# A nanobody against the 2-oxoglutarate oxidoreductase delta subunit

A helical tyrosine, with its broad ring and polar tip, is the most distinctive residue at this site on the archaeal 2-oxoglutarate oxidoreductase delta subunit. Around it lie aliphatic side chains, a few charged ones and neighbouring loops. The binder was a 120-residue nanobody, numbered sequentially along its chain rather than by an antibody scheme.

Target sequence: MSLNQQTQVSTRGKKSFEVLVIKDRCKECSLCIELCPPKILERDSSYNRFGYRPTRVTDNSKCVGCRICEYACPEFAIFVKEVKQ

Starting nanobody: EVQLAESGGGLVEPGGSLRLSCAASGRGVSFIFLGWGRQAPGKQRELVATIFITGMLVYVDSVKGRFTISRDNAKNTVYLQMNSLKPEDTAVYYCNALAITLTGRRYLSWGQGTQVTVSS

Co-folded model of the target and the binder:
Amino acid sequence: MSLNQQTQVSTRGKKSFEVLVIKDRCKECSLCIELCPPKILERDSSYNRFGYRPTRVTDNSKCVGCRICEYACPEFAIFVKEVKQ
Amino acid sequence: EVQLAESGGGLVEPGGSLRLSCAASGRGVSFIFLGWGRQAPGKQRELVATIFITGMLVYVDSVKGRFTISRDNAKNTVYLQMNSLKPEDTAVYYCNALAITLTGRRYLSWGQGTQVTVSS
């Protein structure tokens, strides 16, 4: 039996979360990518206005709402918002 | 400026237990969160457990119910109690910390790592 699925999401109830990226603030440090528990963040293939490849969200539905990415970002470029259902 | 010192790794049989400790120190910083990551050979480092200054706890699904993170704020020490260990838990375990300075600068630090090996 594999237990590597979203048990953390179920313990947080039925809340949904959205990860928002302010792409022009991102300077490509990759901390949020490294730290995201469900691994839903990656470097965009495109560049922002300042020549950095910002973080993109691959699957918002897997966000567990931990806000690690928000707290870790030195440029305040990424945020977690609760989306009520 | 932040120093992280892990201890408690070792060799253990499947089903066994280990307790990791990490002492965090740094002048002029507060810790937004403390936690543990791990890296098995040939794999990416993954977060395992995090405890926030607010008391919020986060675990990766593969360890939930088996691992418990806790913190002694007086000593700035974080612990990872690992029960029901499996061979797939074999990895180098790294303490991590997100620090904030008096001027508001944030930075993430990792420890040197402690080996955990689960094998019969």
């Amino acid at each position: 039996m594999s237990l590597n699925q979203q048990t953390q999401v179920s313990t947080r109830g039925k809340k949904s979360f959205e990860v928002l990226v302010i792409k022009d603030r991102c300077k490509e440090c990759s901390l949020c990518i490294e730290l995201c528990p469900p691994k839903i963040l990656e470097r965009d293939s495109s560049y922002n206005r300042f020549g950095y490849r910002p973080t993109r969200v691959t699957d918002n539905s897997k966000c567990v709402g931990c806000r690690i990415c928000e707290y870790a970002c030195p440029e305040f470029a990424i945020f977690v918002k609760e989306v009520k259902q | 400026e932040v120093q992280l010192a892990e201890s408690g790794g070792g060799l253990v049989e499947p089903g066994g237990s280990l307790r990791l400790s990490c002492a965090a120190s740094g002048r002029g910083v507060s810790f937004i969160f403390l936690g543990w990551g791990r890296q098995a050979p040939g794999k990416q480092r993954e977060l395992v457990a995090t405890i926030f200054i607010t008391g919020m706890l986060v675990y990766v699904d593969s360890v939930k119910g088996r691992f418990t993170i806790s913190r002694d704020n007086a000593k700035n020490t974080v612990y990872l109690q690992m029960n029901s260990l499996k061979p797939e838990d074999t990895a180098v375990y790294y303490c991590n910390a997100l620090a904030i300075t008096l001027t508001g600068r944030r930075y993430l630090s990792w420890g040197q790592g402690t080996q955990v090996t689960v094998s019969s």

All structures and outcomes were computed by modelling and comparing complexes, and none was measured. The starting design had no dependable placement on the target. Each variant was built on the best design so far and judged against it.

## 1. L98->F

Placing phenylalanine at this CDR3 position was predicted to be damaging. Neither version settled reliably on the target, so contacts could not explain the decline. L98 stayed.

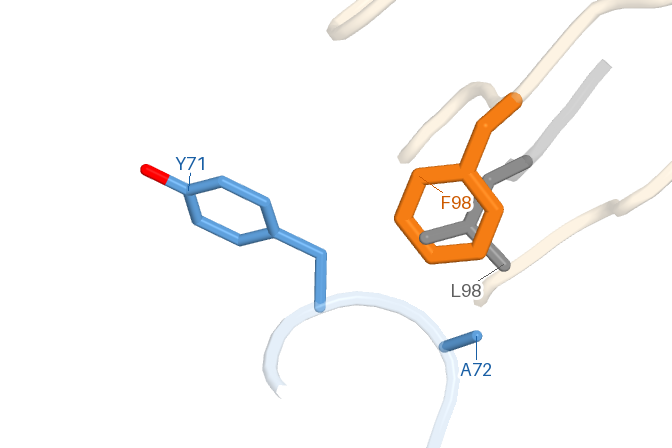
The L98->F replacement near target Y71 and A72, with the old side chain gray, the new one orange and target residues blue. Here and below, any dashes link polar atoms that lie close in one sampled model; only those that persist from model to model count as bonds in the text.

## 2. R106->M

This CDR3 replacement was expected to reduce affinity. Methionine kept much of arginine's length without its charge or hydrogen-bond donors, but the binding mode was too uncertain before and after to identify a cause. R106 was retained.

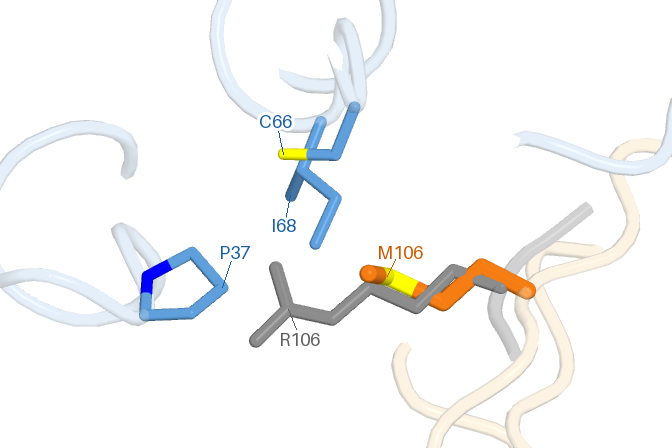
R106->M with target P37, C66 and I68, the old binder laid onto the new pose.

## 3. T50->V

Valine at this CDR2 position was expected to enhance affinity. The nanobody now took up a credible position, with V50 just grazing target I68. Exchanging threonine's hydroxyl for a methyl plausibly suited that nonpolar neighbour, although so light a contact hardly explained the whole effect. This became the best design so far.

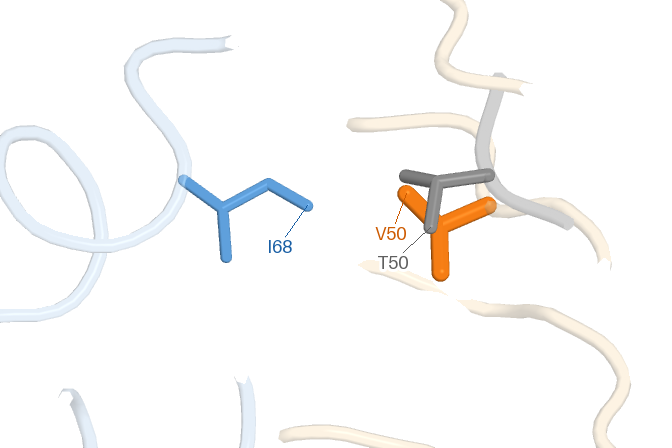
T50->V beside target I68.

## 4. R106->Q

Glutamine in CDR3 was predicted to be tolerated, with essentially no change. R106 had rested against target L31 and P74 and hydrogen-bonded to the backbone of Y71 and A72, whereas Q106 kept only the P74 contact. Those other interactions apparently contributed little at this stage. With nothing gained, arginine stayed.

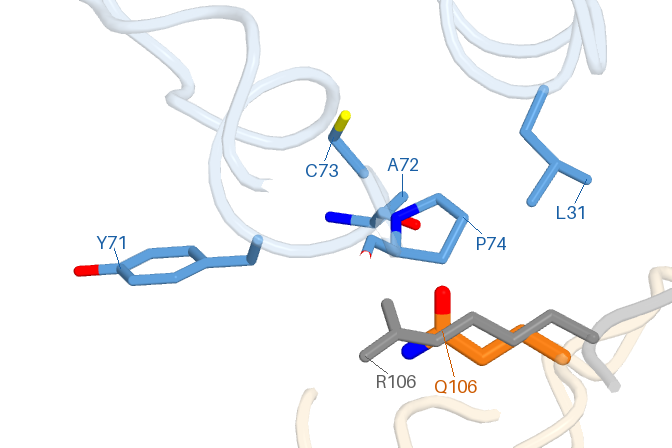
R106->Q among target L31, Y71, A72, C73 and P74.

## 5. F52->Y

Adding a hydroxyl to this CDR2 ring was predicted to be damaging. F52 had lain against target I68 and Y71, while Y52 kept Y71, left I68 and hydrogen-bonded to the C66 backbone.

The nanobody also shifted. Its F33 moved from target L35 to I68, its V58 moved from I68 to P37, its L98 reached Y71 and its R106 left P74. The new bond seemingly did not pay for the rearrangement, and F52 was kept.

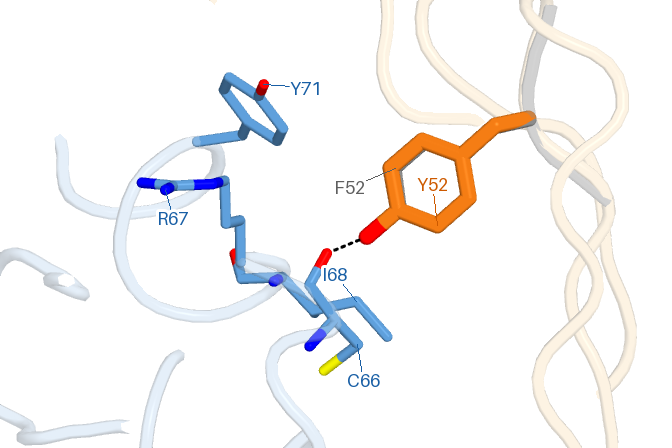
F52->Y with target C66, R67, I68 and Y71, the old binder laid onto the new pose.

## 6. L34->M + L57->P

Together, these replacements in CDR1 and CDR2 were expected to enhance affinity greatly. Neither position touched the target consistently, before or after. Elsewhere, the nanobody's framework residues R45 and E46 formed salt bridges with target E34 and K39, respectively. Binder F33 traded target L35 for I68, while R106 lost P74 and L108 lost E34.

The effect was probably indirect, perhaps through altered core packing or a backbone stiffened by proline. Neither replacement could be credited alone, and both were carried forward.

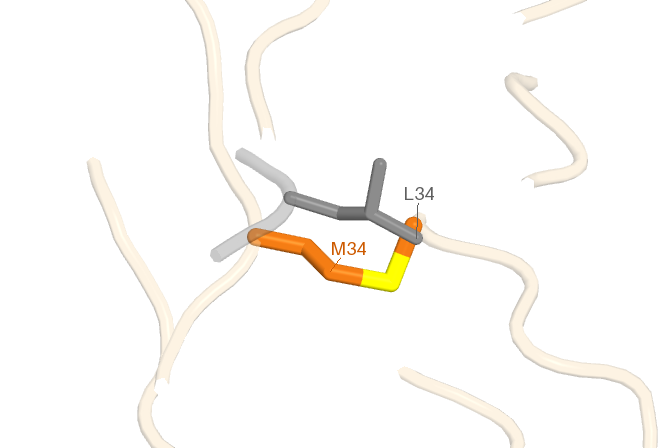
L34->M in the nanobody, with no target residue close enough to be drawn.

## 7. L108->F

A phenylalanine here in CDR3 was predicted to be advantageous. Like the leucine before it, F108 sat against target L31 and L35. The broader ring probably covered this nonpolar stretch of helix more fully. It joined the best design so far.

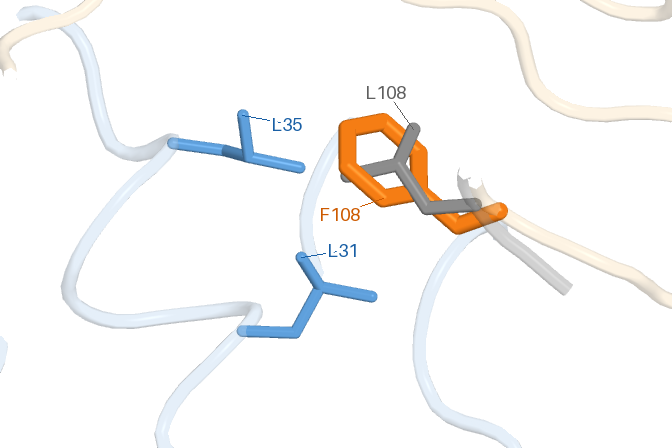
L108->F against target L31 and L35.

## 8. L98->F

On the updated design, this CDR3 replacement was expected to reduce affinity sharply. Both leucine and phenylalanine contacted target Y71 and A72, but binder V58 lost its hold on I68. The rigid ring may have been too bulky to let the rest of the interface sit closely. L98 remained.

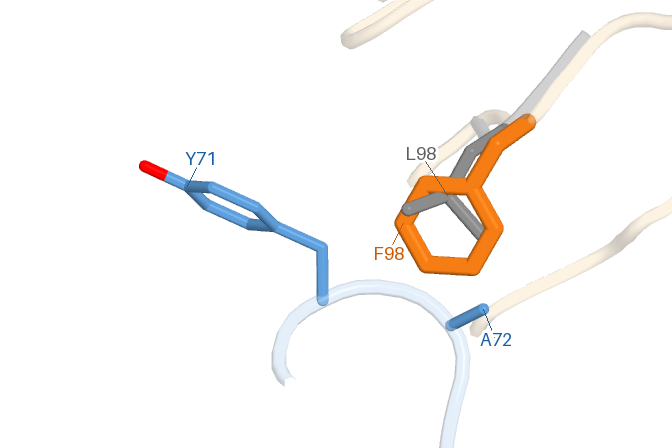
L98->F beside target Y71 and A72.

## 9. R106->I

Isoleucine at this CDR3 position was predicted to be severely damaging. R106 now hydrogen-bonded to the target's Y71 backbone and leaned on F76. I106 preserved only the F76 contact, as its side chain had no donor. Given the earlier tolerance of glutamine, either the bond had grown more important or the position needed a polar residue. The variant was dropped.

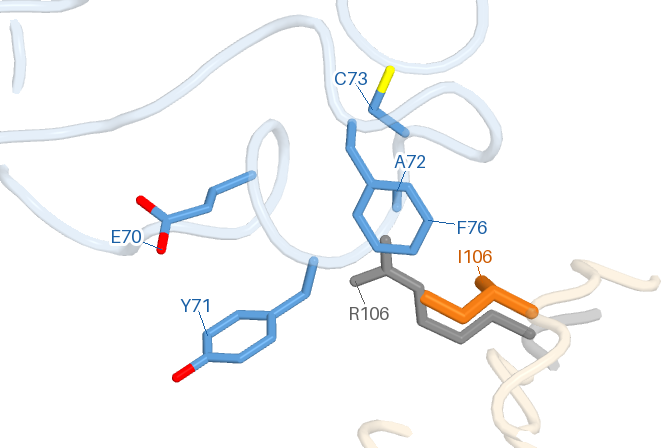
R106->I near target E70, Y71, A72, C73 and F76.

## 10. F33->R

A steep fall in affinity was expected from this CDR1 replacement. F33 had nestled against target I68, and with arginine the complex no longer had a reliable arrangement. A charged, flexible side chain was presumably a poor substitute for a ring on this hydrophobic surface. F33 stayed.

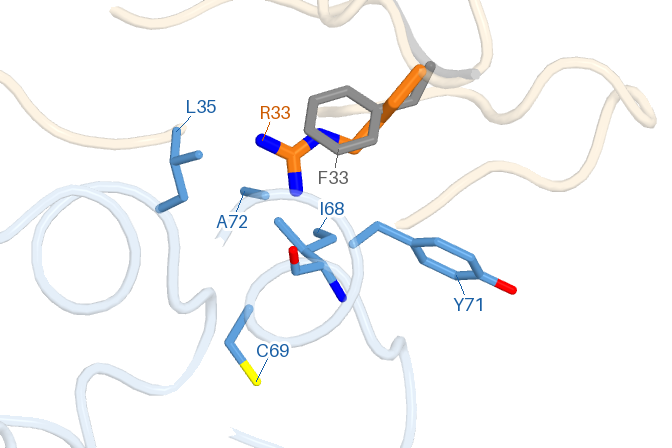
F33->R with target L35, I68, C69, Y71 and A72, the variant laid onto the earlier design's pose.

## 11. F52->Y

This time the CDR2 tyrosine was predicted to be tolerated, making no appreciable difference. It kept the contact with target Y71 and exchanged nonpolar contact with I68 for hydrogen bonds to the C66 and I68 backbone. Binder V58 lost P37. The polar gains may simply have offset the lost packing, and F52 was retained.

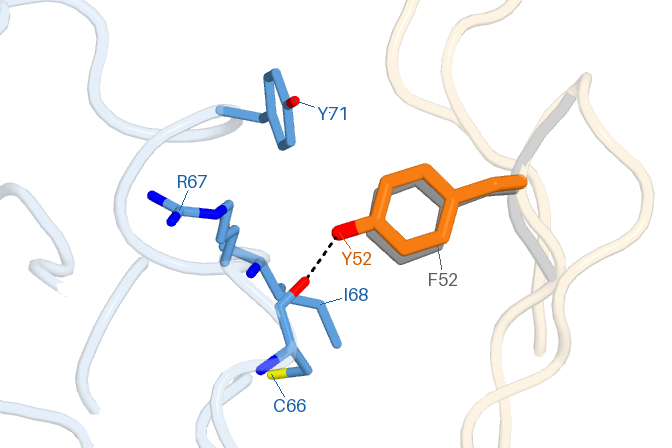
F52->Y among target C66, R67, I68 and Y71.

## 12. V50->T + I100->R

Restoring threonine in CDR2 while adding arginine in CDR3 was expected to reduce affinity. T50 still met target I68, as V50 had, and position 100 made no lasting target contact in either form. Binder F33 gained L35 and A72, but V58 lost I68. The decline fitted the earlier preference for valine, though R100 could also have contributed. Neither replacement was kept.

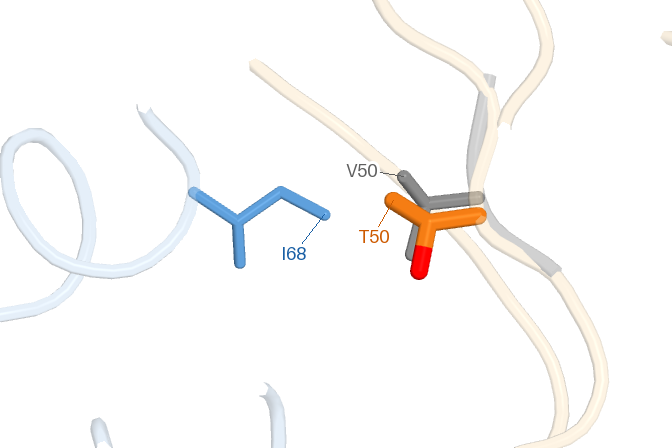
V50->T beside target I68.

## 13. M56->V + R106->I

This pairing of CDR2 and CDR3 replacements was predicted to be highly damaging. M56 had only brushed target C66, while R106 had engaged the Y71 backbone and F76. The variant had no trustworthy binding mode and was discarded. Since I106 had already fared badly alone, little could be learned about V56.

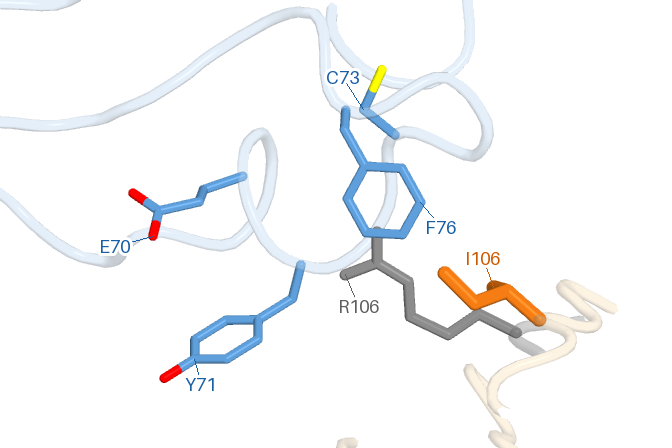
R106->I with target E70, Y71, C73 and F76, the variant laid onto the earlier design's pose.

## 14. R106->Y

Tyrosine at the same CDR3 position was expected to reduce affinity substantially. Arginine's hold on the target's Y71 backbone and F76 gave way to an uncertain placement of the whole nanobody. Tyrosine can donate a hydrogen bond, but its stiff ring probably could not reproduce arginine's geometry. R106 stayed.

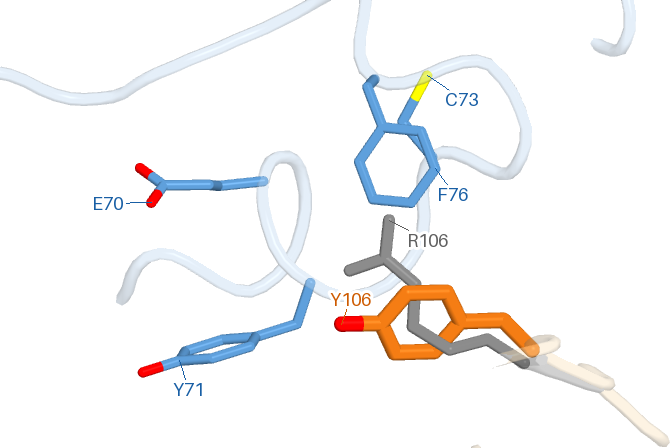
R106->Y with target E70, Y71, C73 and F76, the variant laid onto the earlier design's pose.

## 15. V50->F + F108->Y

Enlarging these CDR2 and CDR3 side chains was predicted to be very damaging. F50 still touched target I68, and Y108 still touched L31 and L35, but the nanobody moved. Its R106 gained A72, while the salt bridges from R45 to target E34 and from E46 to K39 broke, and its L47 left P37. Extra bulk at either position might have displaced the framework. Both replacements were rejected.

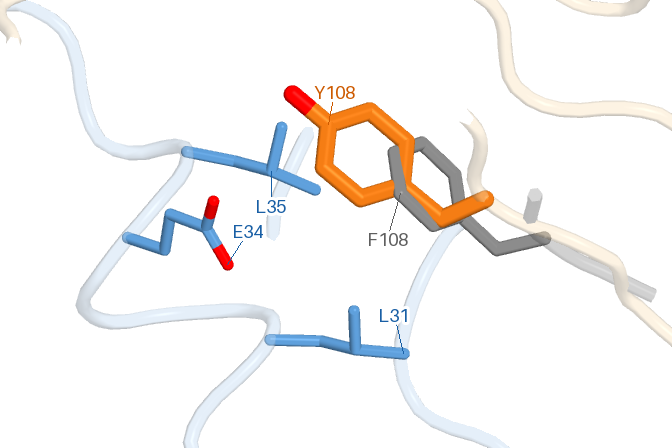
F108->Y near target L31, E34 and L35.

## 16. R106->M

With methionine at this CDR3 position, affinity was expected to drop markedly. M106 made only glancing contact with target Y71, giving up the backbone hydrogen bond and F76. Binder I32 also lost Y71. Length without a polar end appeared insufficient, and arginine was kept.

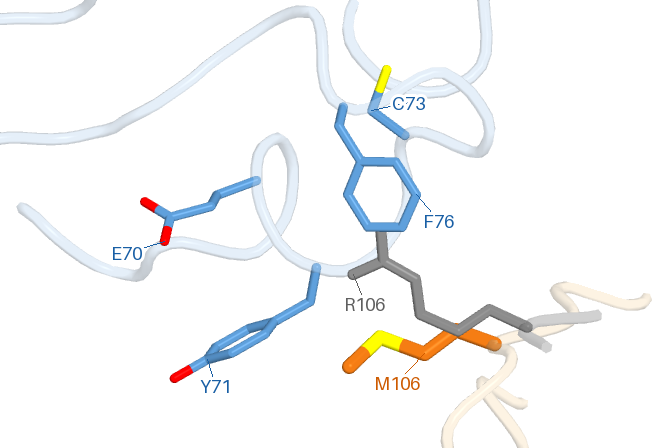
R106->M near target E70, Y71, C73 and F76.

## 17. F33->Y + L98->F

These CDR1 and CDR3 replacements were jointly predicted to be strongly damaging. F33 had covered target I68, and L98 had covered Y71 and A72, but the variant could not be positioned with confidence. F98 had been harmful alone, so the effect of the hydroxyl on Y33 remained unknown. Neither was adopted.

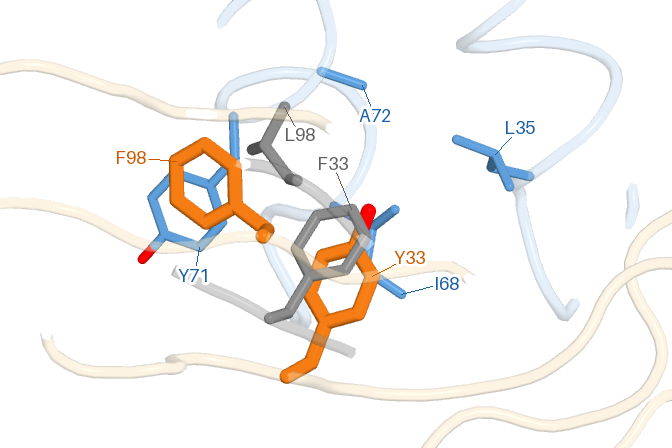
F33->Y + L98->F with target L35, I68, Y71 and A72.

## 18. L98->V + R106->F

A large reduction in affinity was expected from this CDR3 pair. Both original residues had engaged target Y71, with L98 also reaching A72 and R106 reaching F76, and no dependable arrangement survived their replacement. Valine may have been too short, and phenylalanine lacked a donor, but the effects could not be separated. The variant was set aside.

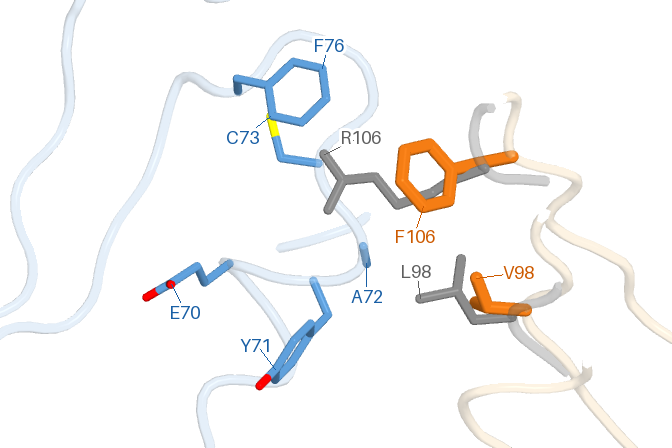
L98->V + R106->F with target E70, Y71, A72, C73 and F76, the variant laid onto the earlier design's pose.

## What the target wants from a binder

The best design overall came from variant 7 and carried L34->M + T50->V + L57->P + L108->F. It had a confidently modelled interface and was expected to have far higher affinity than the start.

Final nanobody: EVQLAESGGGLVEPGGSLRLSCAASGRGVSFIFMGWGRQAPGKQRELVAVIFITGMPVYVDSVKGRFTISRDNAKNTVYLQMNSLKPEDTAVYYCNALAITLTGRRYFSWGQGTQVTVSS

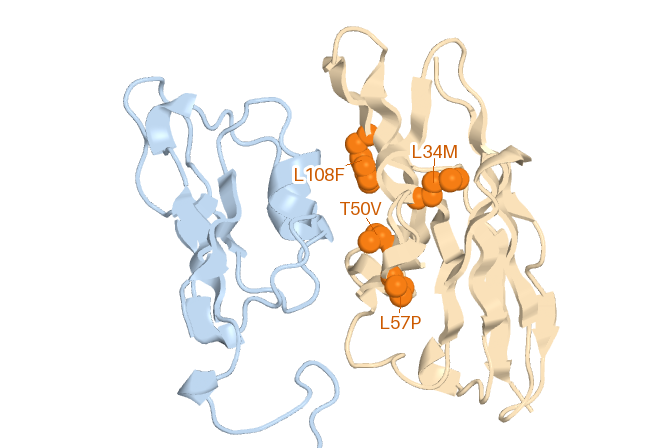
The whole final complex, with the target pale blue, the binder pale orange and side chains that differ from the start as orange spheres.

The predictions favored hydrophobic coverage of target I68 and Y71. Binder F33, V50, F52 and V58 gathered around I68, with V58 also reaching P37 and C66, while I32, F52 and L98 met Y71. The preferred side chains were phenylalanine at 33, valine at 50 and leucine at 98. At 52, tyrosine was at best equal to phenylalanine. Binder R106 added a hydrogen bond to the Y71 backbone and contact with F76, and no tested alternative improved on it.

On the other helix, target L31 and L35 favored phenylalanine over leucine at binder position 108. The framework completed the modelled interface, with W110 against E34 and L35, L47 against L35 and P37, and V60 against P37. Binder R45 and E46 supplied the opposite charges for target E34 and K39, although these framework positions were never varied. M34 and P57 were favored as a pair despite making no persistent target contact.

The predictions argued against arginine at 33, phenylalanine at 98, nonpolar or aromatic residues at 106, and enlarging V50 and F108 together.